# Shaping a nanobody against an anti-sigma factor

An arginine stands out on one helix of the target, an anti-sigma regulatory factor (Ser/Thr protein kinase) from Umezawaea. It shares the binding site with acidic residues, a hydrophobic patch and nearby strands and loops.

Target sequence: MRTTHRTRVDLDLDLGKHPAPPLAELRLHIRRTLGTLGADLVEDVELLTTELVSNAYDHGLRPLSARLWYPSHTNYVRIEVDDTNTHALPVVGTSRLGTFRGRGLLMVDRLAHQWGTAVRTWGKTIWAEVPYALA

Starting nanobody, numbered sequentially rather than by an antibody scheme: QLQLVESGGGLVQAGGSMRLSCAASGFAFIFWMGWHRQAPGKQRELVAKIRKSFTTYDDSVKGRFTISRDNTKNTVYLQMNSLKVEDTAVYYCAALAEVGEPFSSYWGQGTQVTVSS

Folding the sequences together gives this model.
């Protein structure tokens, strides 16, 4: 089955090759990928990605990948970060209702339009979306 | 739709303070609200923006300006302290919002802030 991931993925970084969070490399890729959409969006995505990737290194057992999707039909940038830890889960949905898990994801809840967790057999994906205005 | 109405501008001496208000009216999901400014002959630039409790400031105003939001009134405030002549500009309220359509930028008509030496 050809998935929709390939047609929507604008950045896909293998975190498994990096023993520490490759934040400088991620920032460079984000700026190159989103720079024409505006500096404010770039800053928001950099902050979200930093928090999600740092969470994967701090609590994810083994960070696997960071992905970024744009443009989307809904005018959102979507960030996804994979790790192998199915046991240290944020509570999906309830964190947006004023109950937060850990200090690192508080910024994600404040800044993202939506965010959540998809549990998989190999680990989990934590994702976040932020809107942007079309020119 | 969505309307943004600024108030609070005017003339102030350097070193003084001023508070701007922006009320949003209409039905919209507002993601960001904030302030931009445009000095004569210059491009419009971000001053500050707020989402929930998360704030972003231009470096030139950090420590002097404070943005806040009253979600019960859909109103955003900009407290401007230690004003400098270079803060002189038209200040525009802005929002990134969705009114049943894709997210778009919405702008107020602007309010003049003049800082005299």
């Amino acid at each position: 089955m050809r998935t929709t991931h390939r047609t929507r993925v604008d950045l896909d970084l293998d975190l498994g090759k990096h023993p520490a969070p490759p934040l400088a490399e991620l920032r460079l890729h984000i700026r190159r990928t989103l720079g024409t959409l505006g500096a404010d969006l770039v800053e928001d995505v950099e902050l979200l990605t930093t928090e999600l990737v740092s969470n994967a290194y701090d609590h994810g057992l083994r960070p696997l990948s960071a992905r970024l999707w744009y443009p989307s039909h809904t005018n959102y940038v979507r960030i996804e970060v994979d790790d192998t830890n199915t046991h240290a889960l944020p509570v999906v949905g309830t964190s947006r209702l004023g109950t937060f898990r850990g200090r690192g994801l508080l910024m994600v809840d404040r800044l993202a339009h939506q965010w959540g967790t998809a549990v998989r057999t190999w680990g989990k994906t934590i994702w976040a979306e932020v809107p942007y205005a079309l020119a | 739709q969505l309307q943004l109405v600024e108030s609070g501008g005017g003339l102030v001496q350097a070193g003084g303070s001023m508070r701007l208000s922006c009320a949003a009216s209409g039905f919209a999901f507002i993601f960001w609200m904030g302030w931009h400014r445009q000095a004569p002959g210059k491009q419009r630039e971000l001053v500050a923006k707020i989402r929930k409790s998360f704030t972003t400031y231009d470096d030139s105003v950090k420590g002097r300006f404070t943005i806040s939001r009253d979600n019960t009134k859909n109103t955003v405030y900009l407290q401007m302290n230690s004003l400098k002549v270079e803060d002189t500009a038209v200040y525009y309220c802005a929002a990134l919002a969705e009114v049943g359509e894709p997210f778009s930028s919405y702008w107020g008509q602007g309010t003049q802030v003049t800082v005299s030496s």

That arginine, target Arg110, meets the binder's CDR2 loop, while CDR1 and CDR3 lie around target His113 and Pro131. Every mutation below is made in the binder, on the best design so far. All structures and effects on binding are computed predictions, not measurements.

## Mutant 1

Q: Is the predicted effect of lysine 49 to arginine plus serine 53 to aspartate on affinity enhancing, neutral or detrimental?

A: Neutral. In CDR2, Arg49 keeps the lysine's salt bridge to target Asp44 and also reaches target Glu43. Asp53 replaces a hydrogen bond to target Arg110 with a salt bridge. The charges match, but the cost of shedding water may offset their attraction. The starting design stays.

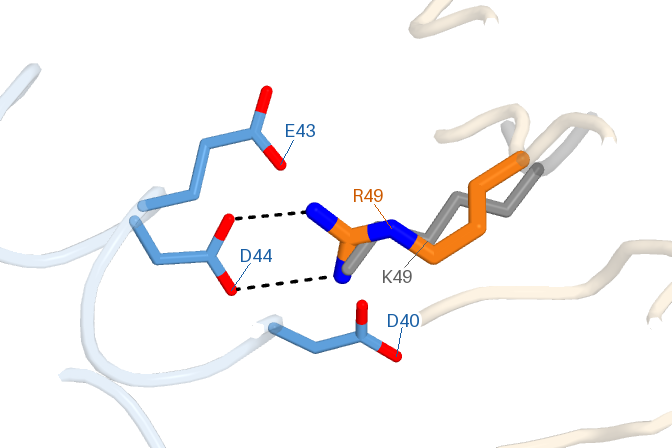
Lysine 49 to arginine, with the old side chain gray, the new one orange, and target Asp40, Glu43 and Asp44 blue. Only one of the repeated predictions is pictured each time, with dashes for its possible hydrogen bonds; the text counts only contacts that most of the models share.

## Mutant 2

Q: With proline 102 to aspartate, phenylalanine 103 to leucine and serine 105 to threonine, is the mutant predicted to bind more tightly than the best design so far?

A: No, far less tightly. In the original CDR3, Pro102 rests against target Asn75, Phe103 against target Tyr76 and Pro131, and Ser105 grazes target Ala133. The mutant cannot be placed reliably. Losing proline's rigidity or the aromatic ring could be responsible.

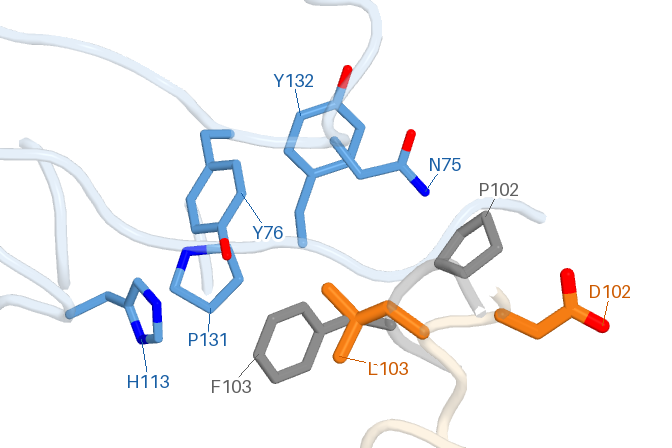
Phenylalanine 103 to leucine and proline 102 to aspartate, overlaid on the earlier pose near target Asn75, Tyr76 and Pro131.

## Mutant 3

Q: Is predicted binding lower or higher after lysine 49 to arginine alone?

A: Neither; essentially the same. Arg49 still lies against target Asp40 and pairs with target Asp44, and now forms a salt bridge with Asp40 too. Either positive side chain seems to suit this acidic patch.

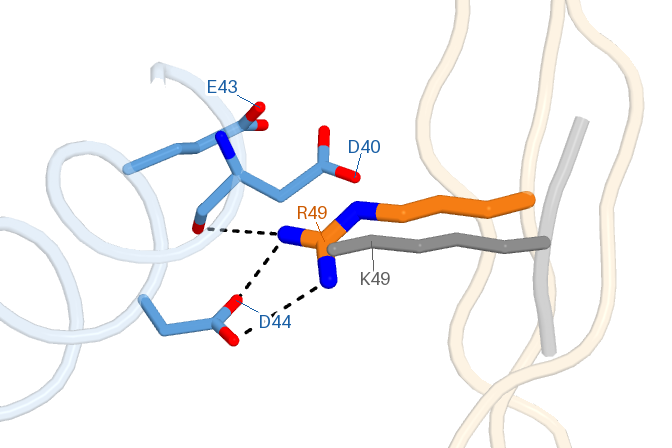
Lysine 49 to arginine beside target Asp40, Glu43 and Asp44.

## Mutant 4

Q: Is a mutant with phenylalanine 31 to arginine, lysine 49 to arginine and lysine 52 to glutamate expected to outperform the best design so far at binding?

A: No, it underperforms badly, and no dependable complex emerges. Phe31 in CDR1 normally sits against target Ala112, His113 and Pro131, while Lys52 in CDR2 hydrogen-bonds to the backbone of target Asp109. Since Arg49 alone is neutral, suspicion falls on replacing that ring with a charge, reversing the charge at 52, or both.

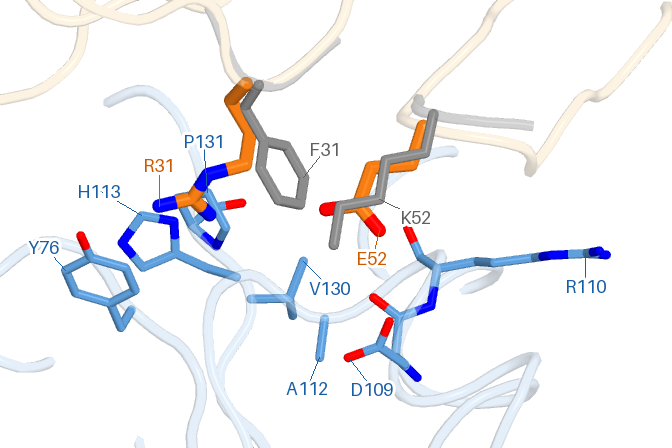
Phenylalanine 31 to arginine and lysine 52 to glutamate, overlaid on the earlier pose near target Asp109, Arg110, His113 and Pro131.

## Mutant 5

Q: Do phenylalanine 31 to tyrosine, threonine 56 to valine and phenylalanine 103 to isoleucine improve predicted binding?

A: No, they bring a large regression, leaving the binder's placement uncertain. Both original phenylalanines contact target Pro131, whereas Thr56 only brushes target Glu43. Aromatic faces fit well against proline, so disturbing that packing is a plausible cause, though no single mutation can be blamed.

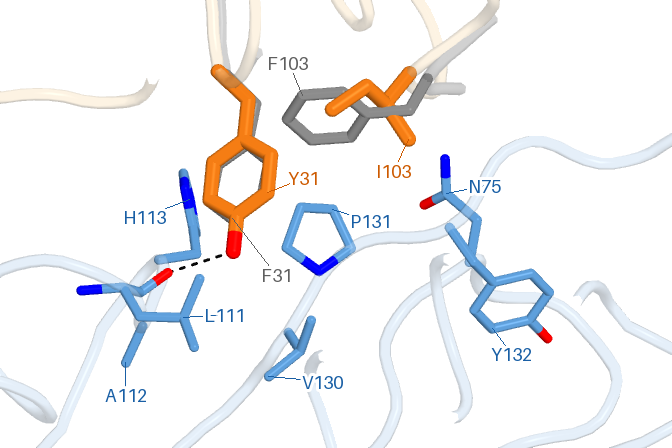
Phenylalanine 31 to tyrosine and phenylalanine 103 to isoleucine near target Asn75, His113 and Pro131.

## Mutant 6

Q: Are phenylalanine 31 to glutamine and arginine 51 to phenylalanine together enhancing, neutral or detrimental for modelled affinity?

A: Strongly detrimental, with no convincing bound arrangement. Arg51 in CDR2 hydrogen-bonds to the target backbone at Arg110, Leu111 and Ala112, which a phenyl ring cannot do. Gln31 also puts a polar group where a ring meets target Pro131. Either loss might suffice.

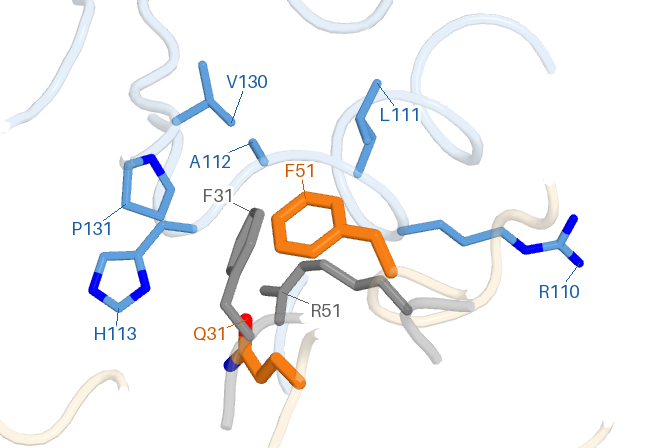
Arginine 51 to phenylalanine and phenylalanine 31 to glutamine, overlaid on the earlier pose near target Arg110, Leu111, Ala112 and Pro131.

## Mutant 7

Q: With lysine 49 to arginine, serine 53 to aspartate and serine 105 to arginine, is the nanobody predicted to bind more tightly?

A: Yes, more tightly. Arg49 and Asp53 form the salt bridges seen in mutant 1, and position 105 trades a glancing contact with target Ala133 for a salt bridge to target Asp40. Binder Trp32 shifts from target Leu111 toward Asp40, and binder Thr56 settles against target Glu43. Only Arg105 distinguishes this from the neutral mutant 1, so it appears decisive in this combination. All three mutations carry forward.

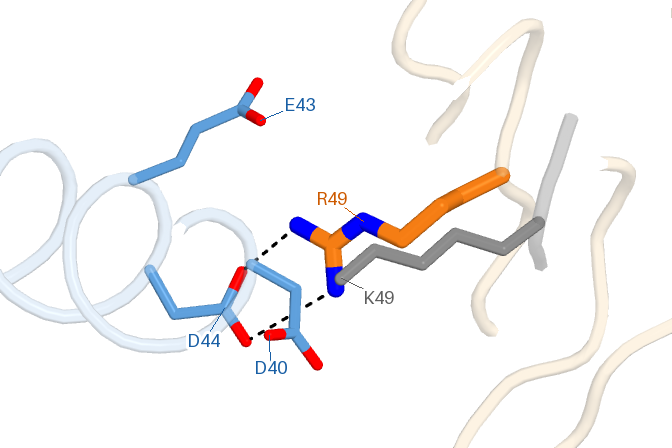
Lysine 49 to arginine facing target Asp40, Glu43 and Asp44.

## Mutant 8

Q: Is computed binding lower or higher after lysine 52 to glutamate?

A: Much lower, and the binder has no reliable position. Lys52 donates a hydrogen bond to the backbone of target Asp109. Glutamate cannot do so, and is probably repelled by that acidic residue. This mutation may therefore also account for mutant 4.

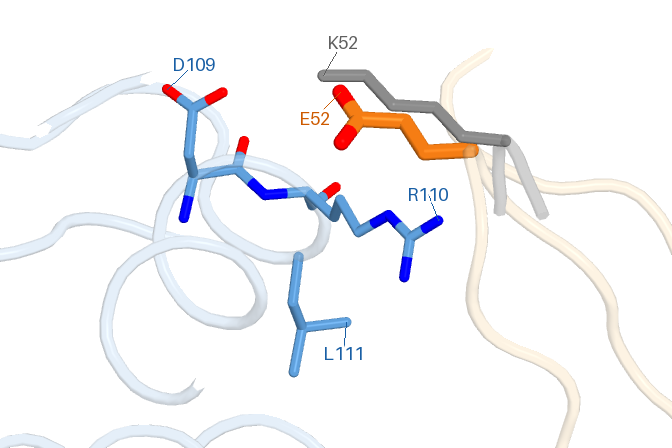
Lysine 52 to glutamate, overlaid on the earlier pose beside target Asp109, Arg110 and Leu111.

## Mutant 9

Q: Is the mutant with phenylalanine 54 to tyrosine and threonine 56 to serine predicted to outperform the best design so far?

A: Yes, it outperforms. In CDR2, Tyr54 keeps the ring against target Leu47, Met107 and Leu111 and adds a hydrogen bond to target Glu43. The smaller Ser56 retains threonine's hydrogen bond to that glutamate without pressing against it. Together they may accommodate its carboxylate better, and both are kept.

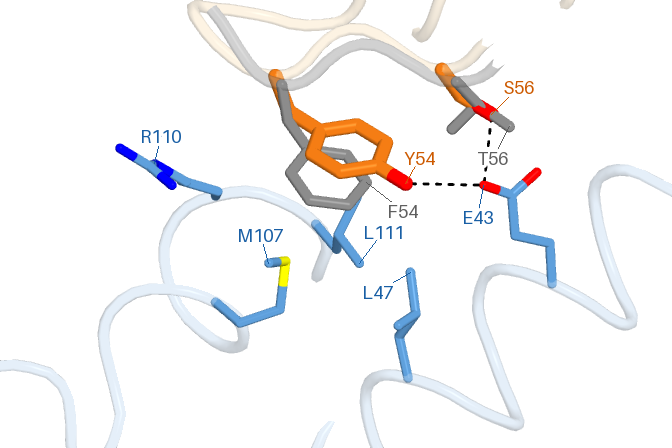
Phenylalanine 54 to tyrosine and threonine 56 to serine near target Glu43, Leu47, Met107 and Leu111.

## Mutant 10

Q: Do tryptophan 32 to tyrosine and leucine 96 to isoleucine represent an improvement in predicted binding?

A: No, a severe regression, with no trustworthy pose. Trp32 in CDR1 touches and hydrogen-bonds to target Asp40, while Leu96 in CDR3 lies against target Pro131 and Ala133. Isoleucine branches nearer the backbone and may fit that surface poorly, but the changed ring at 32 could also matter.

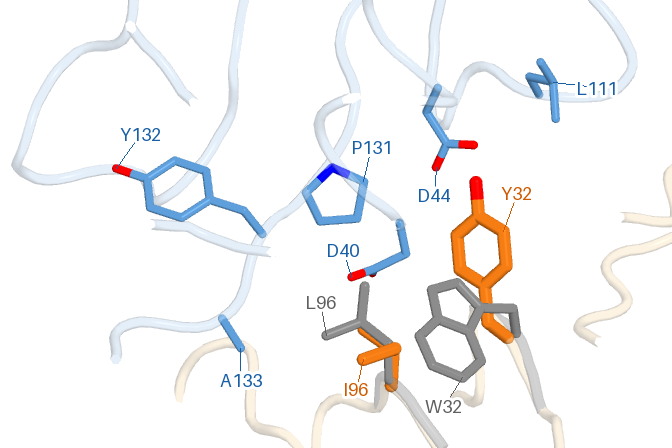
Tryptophan 32 to tyrosine and leucine 96 to isoleucine, overlaid on the earlier pose near target Asp40, Pro131 and Ala133.

## Mutant 11

Q: How does tryptophan 32 to serine affect predicted affinity: is it enhancing, neutral or detrimental?

A: Enhancing. Ser32 gives up the hold on target Asp40 and makes no lasting contact itself. However, binder Arg51 now rests on target Leu111, and the backbone of binder Phe103 hydrogen-bonds to target Asn75. Removing bulk may let the neighbouring loops seat better. Ser32 carries forward.

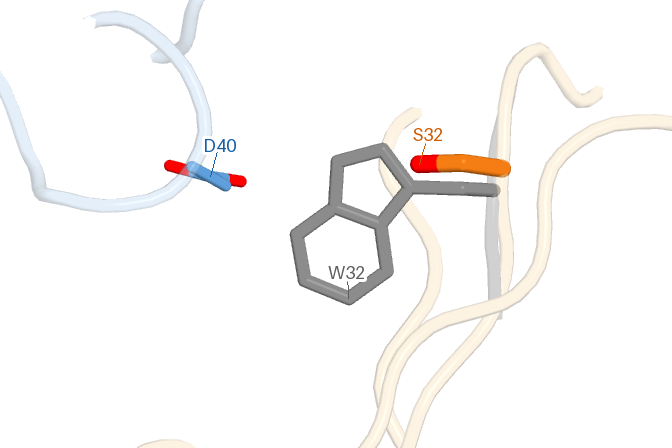
Tryptophan 32 to serine near target Asp40.

## Mutant 12

Q: Is the tyrosine 54 to phenylalanine mutant expected to bind more tightly than the best design so far?

A: No, about as tightly. The hydrogen bond to target Glu43 disappears, the ring stays against target Leu47, Met107 and Leu111, and binder Arg49 gains a hydrogen bond to the backbone of target Asp40. The ring seems to matter more than its hydroxyl, hinting that Ser56 contributes in mutant 9. Tyr54 stays.

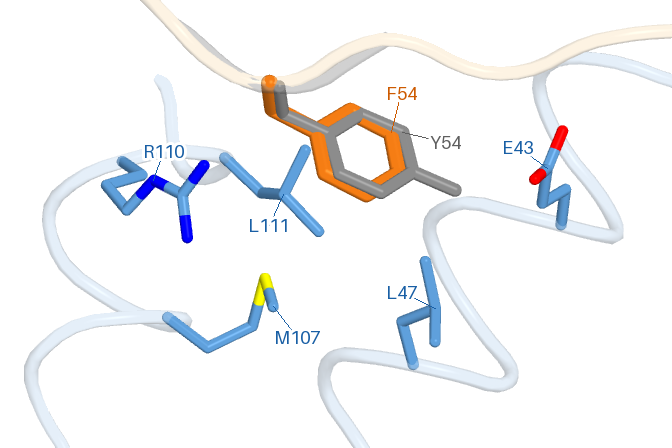
Tyrosine 54 to phenylalanine among target Glu43, Leu47, Met107 and Leu111.

## Mutant 13

Q: Is modelled binding lower or higher after arginine 49 to lysine, aspartate 53 to glutamate and serine 56 to threonine?

A: Far lower. Glu53 still pairs with target Arg110, and Lys49 with target Asp44. Target Glu43, however, loses its salt bridge to binder position 49 and its hydrogen bonds to positions 54 and 56. Dismantling this network may explain why such conservative mutations cost so much together.

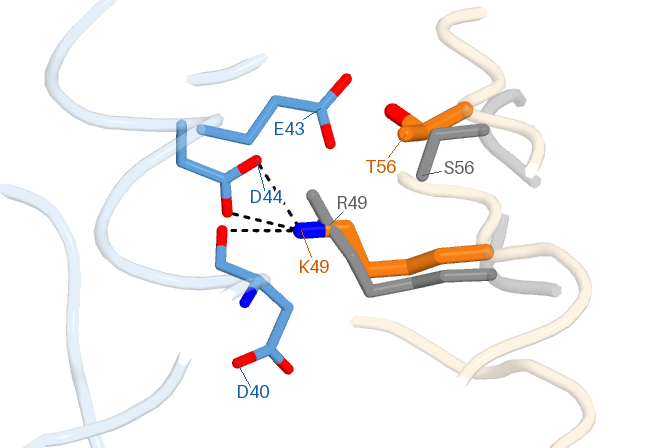
Arginine 49 to lysine and serine 56 to threonine beside target Asp40, Glu43 and Asp44.

## Mutant 14

Q: Does a mutant with lysine 52 to arginine, proline 102 to lysine and arginine 105 to valine outperform the best design so far in predicted binding?

A: No, it underperforms by a wide margin. Arg52 keeps the bond to the backbone of target Asp109 but no longer leans on target Arg110, and Lys102 scarcely reaches target Asn75. Val105 cannot pair with target Asp40, although binder Arg49 now does. Losing Arg105 is a likely contributor, given mutant 7, but the effects are not separated.

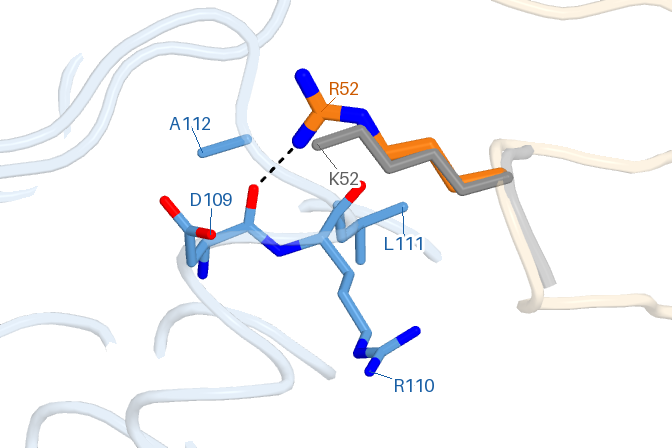
Lysine 52 to arginine beside target Asp109 and Arg110.

## Mutant 15

Q: Do serine 56 to tyrosine and phenylalanine 103 to valine improve computed binding?

A: No, they cause a large regression, and the complex becomes uncertain. Tyrosine may crowd target Glu43, which Ser56 hydrogen-bonds to, and valine is probably too short to cover target Tyr76 and Pro131. Every mutant replacing Phe103 fares poorly, though always alongside other mutations.

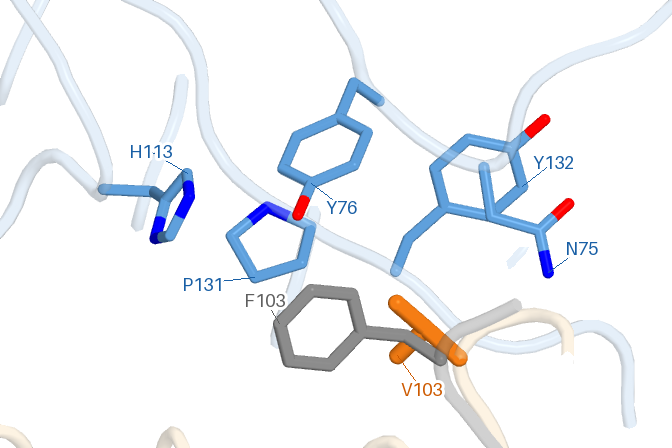
Phenylalanine 103 to valine near target Asn75, Tyr76 and Pro131.

## Mutant 16

Q: Is the predicted effect of valine 99 to serine on affinity enhancing, neutral or detrimental?

A: Strongly detrimental, with no credible placement. Val99 in CDR3 has no persistent contact with the target, so contacts do not explain this. It may support the loop's shape.

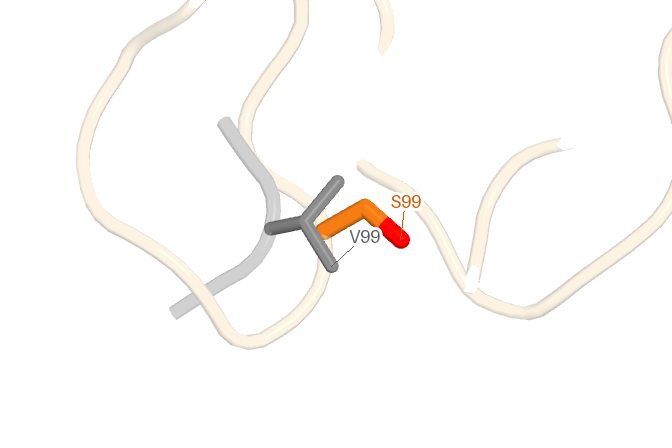
Valine 99 to serine, overlaid on the earlier pose, with no target residue close enough to draw.

## What the target asks of a binder

Mutant 11 is the best design overall: QLQLVESGGGLVQAGGSMRLSCAASGFAFIFSMGWHRQAPGKQRELVARIRKDYTSYDDSVKGRFTISRDNTKNTVYLQMNSLKVEDTAVYYCAALAEVGEPFSRYWGQGTQVTVSS

It carries tryptophan 32 to serine, lysine 49 to arginine, serine 53 to aspartate, phenylalanine 54 to tyrosine, threonine 56 to serine and serine 105 to arginine. It is predicted to bind far better than the start, with moderate confidence in the modelled interface.

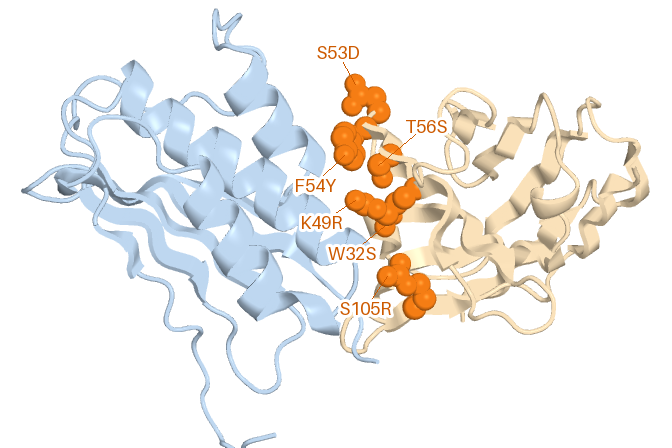
The final complex, with the target pale blue, the binder pale orange and side chains that differ from the start as orange spheres.

On the target's acidic helix, the predictions favor binder Arg105 facing Asp40, Arg49 spanning Glu43 and Asp44, and a small hydroxyl side chain at 56. Around target Arg110, they favor binder Arg51 and Lys52 as donors to the backbone, with Asp53 a compatible partner for the charge. Binder position 54 suits either phenylalanine or tyrosine over the hydrophobic patch.

Around target Pro131 and Asn75, the predictions favor keeping binder Phe31, Leu96, Pro102 and Phe103, though that evidence comes from combined mutations. They also favor serine over bulky tryptophan at binder position 32. They disfavor glutamate at 52, serine at 99, and combinations that strip target Glu43 of its polar partners.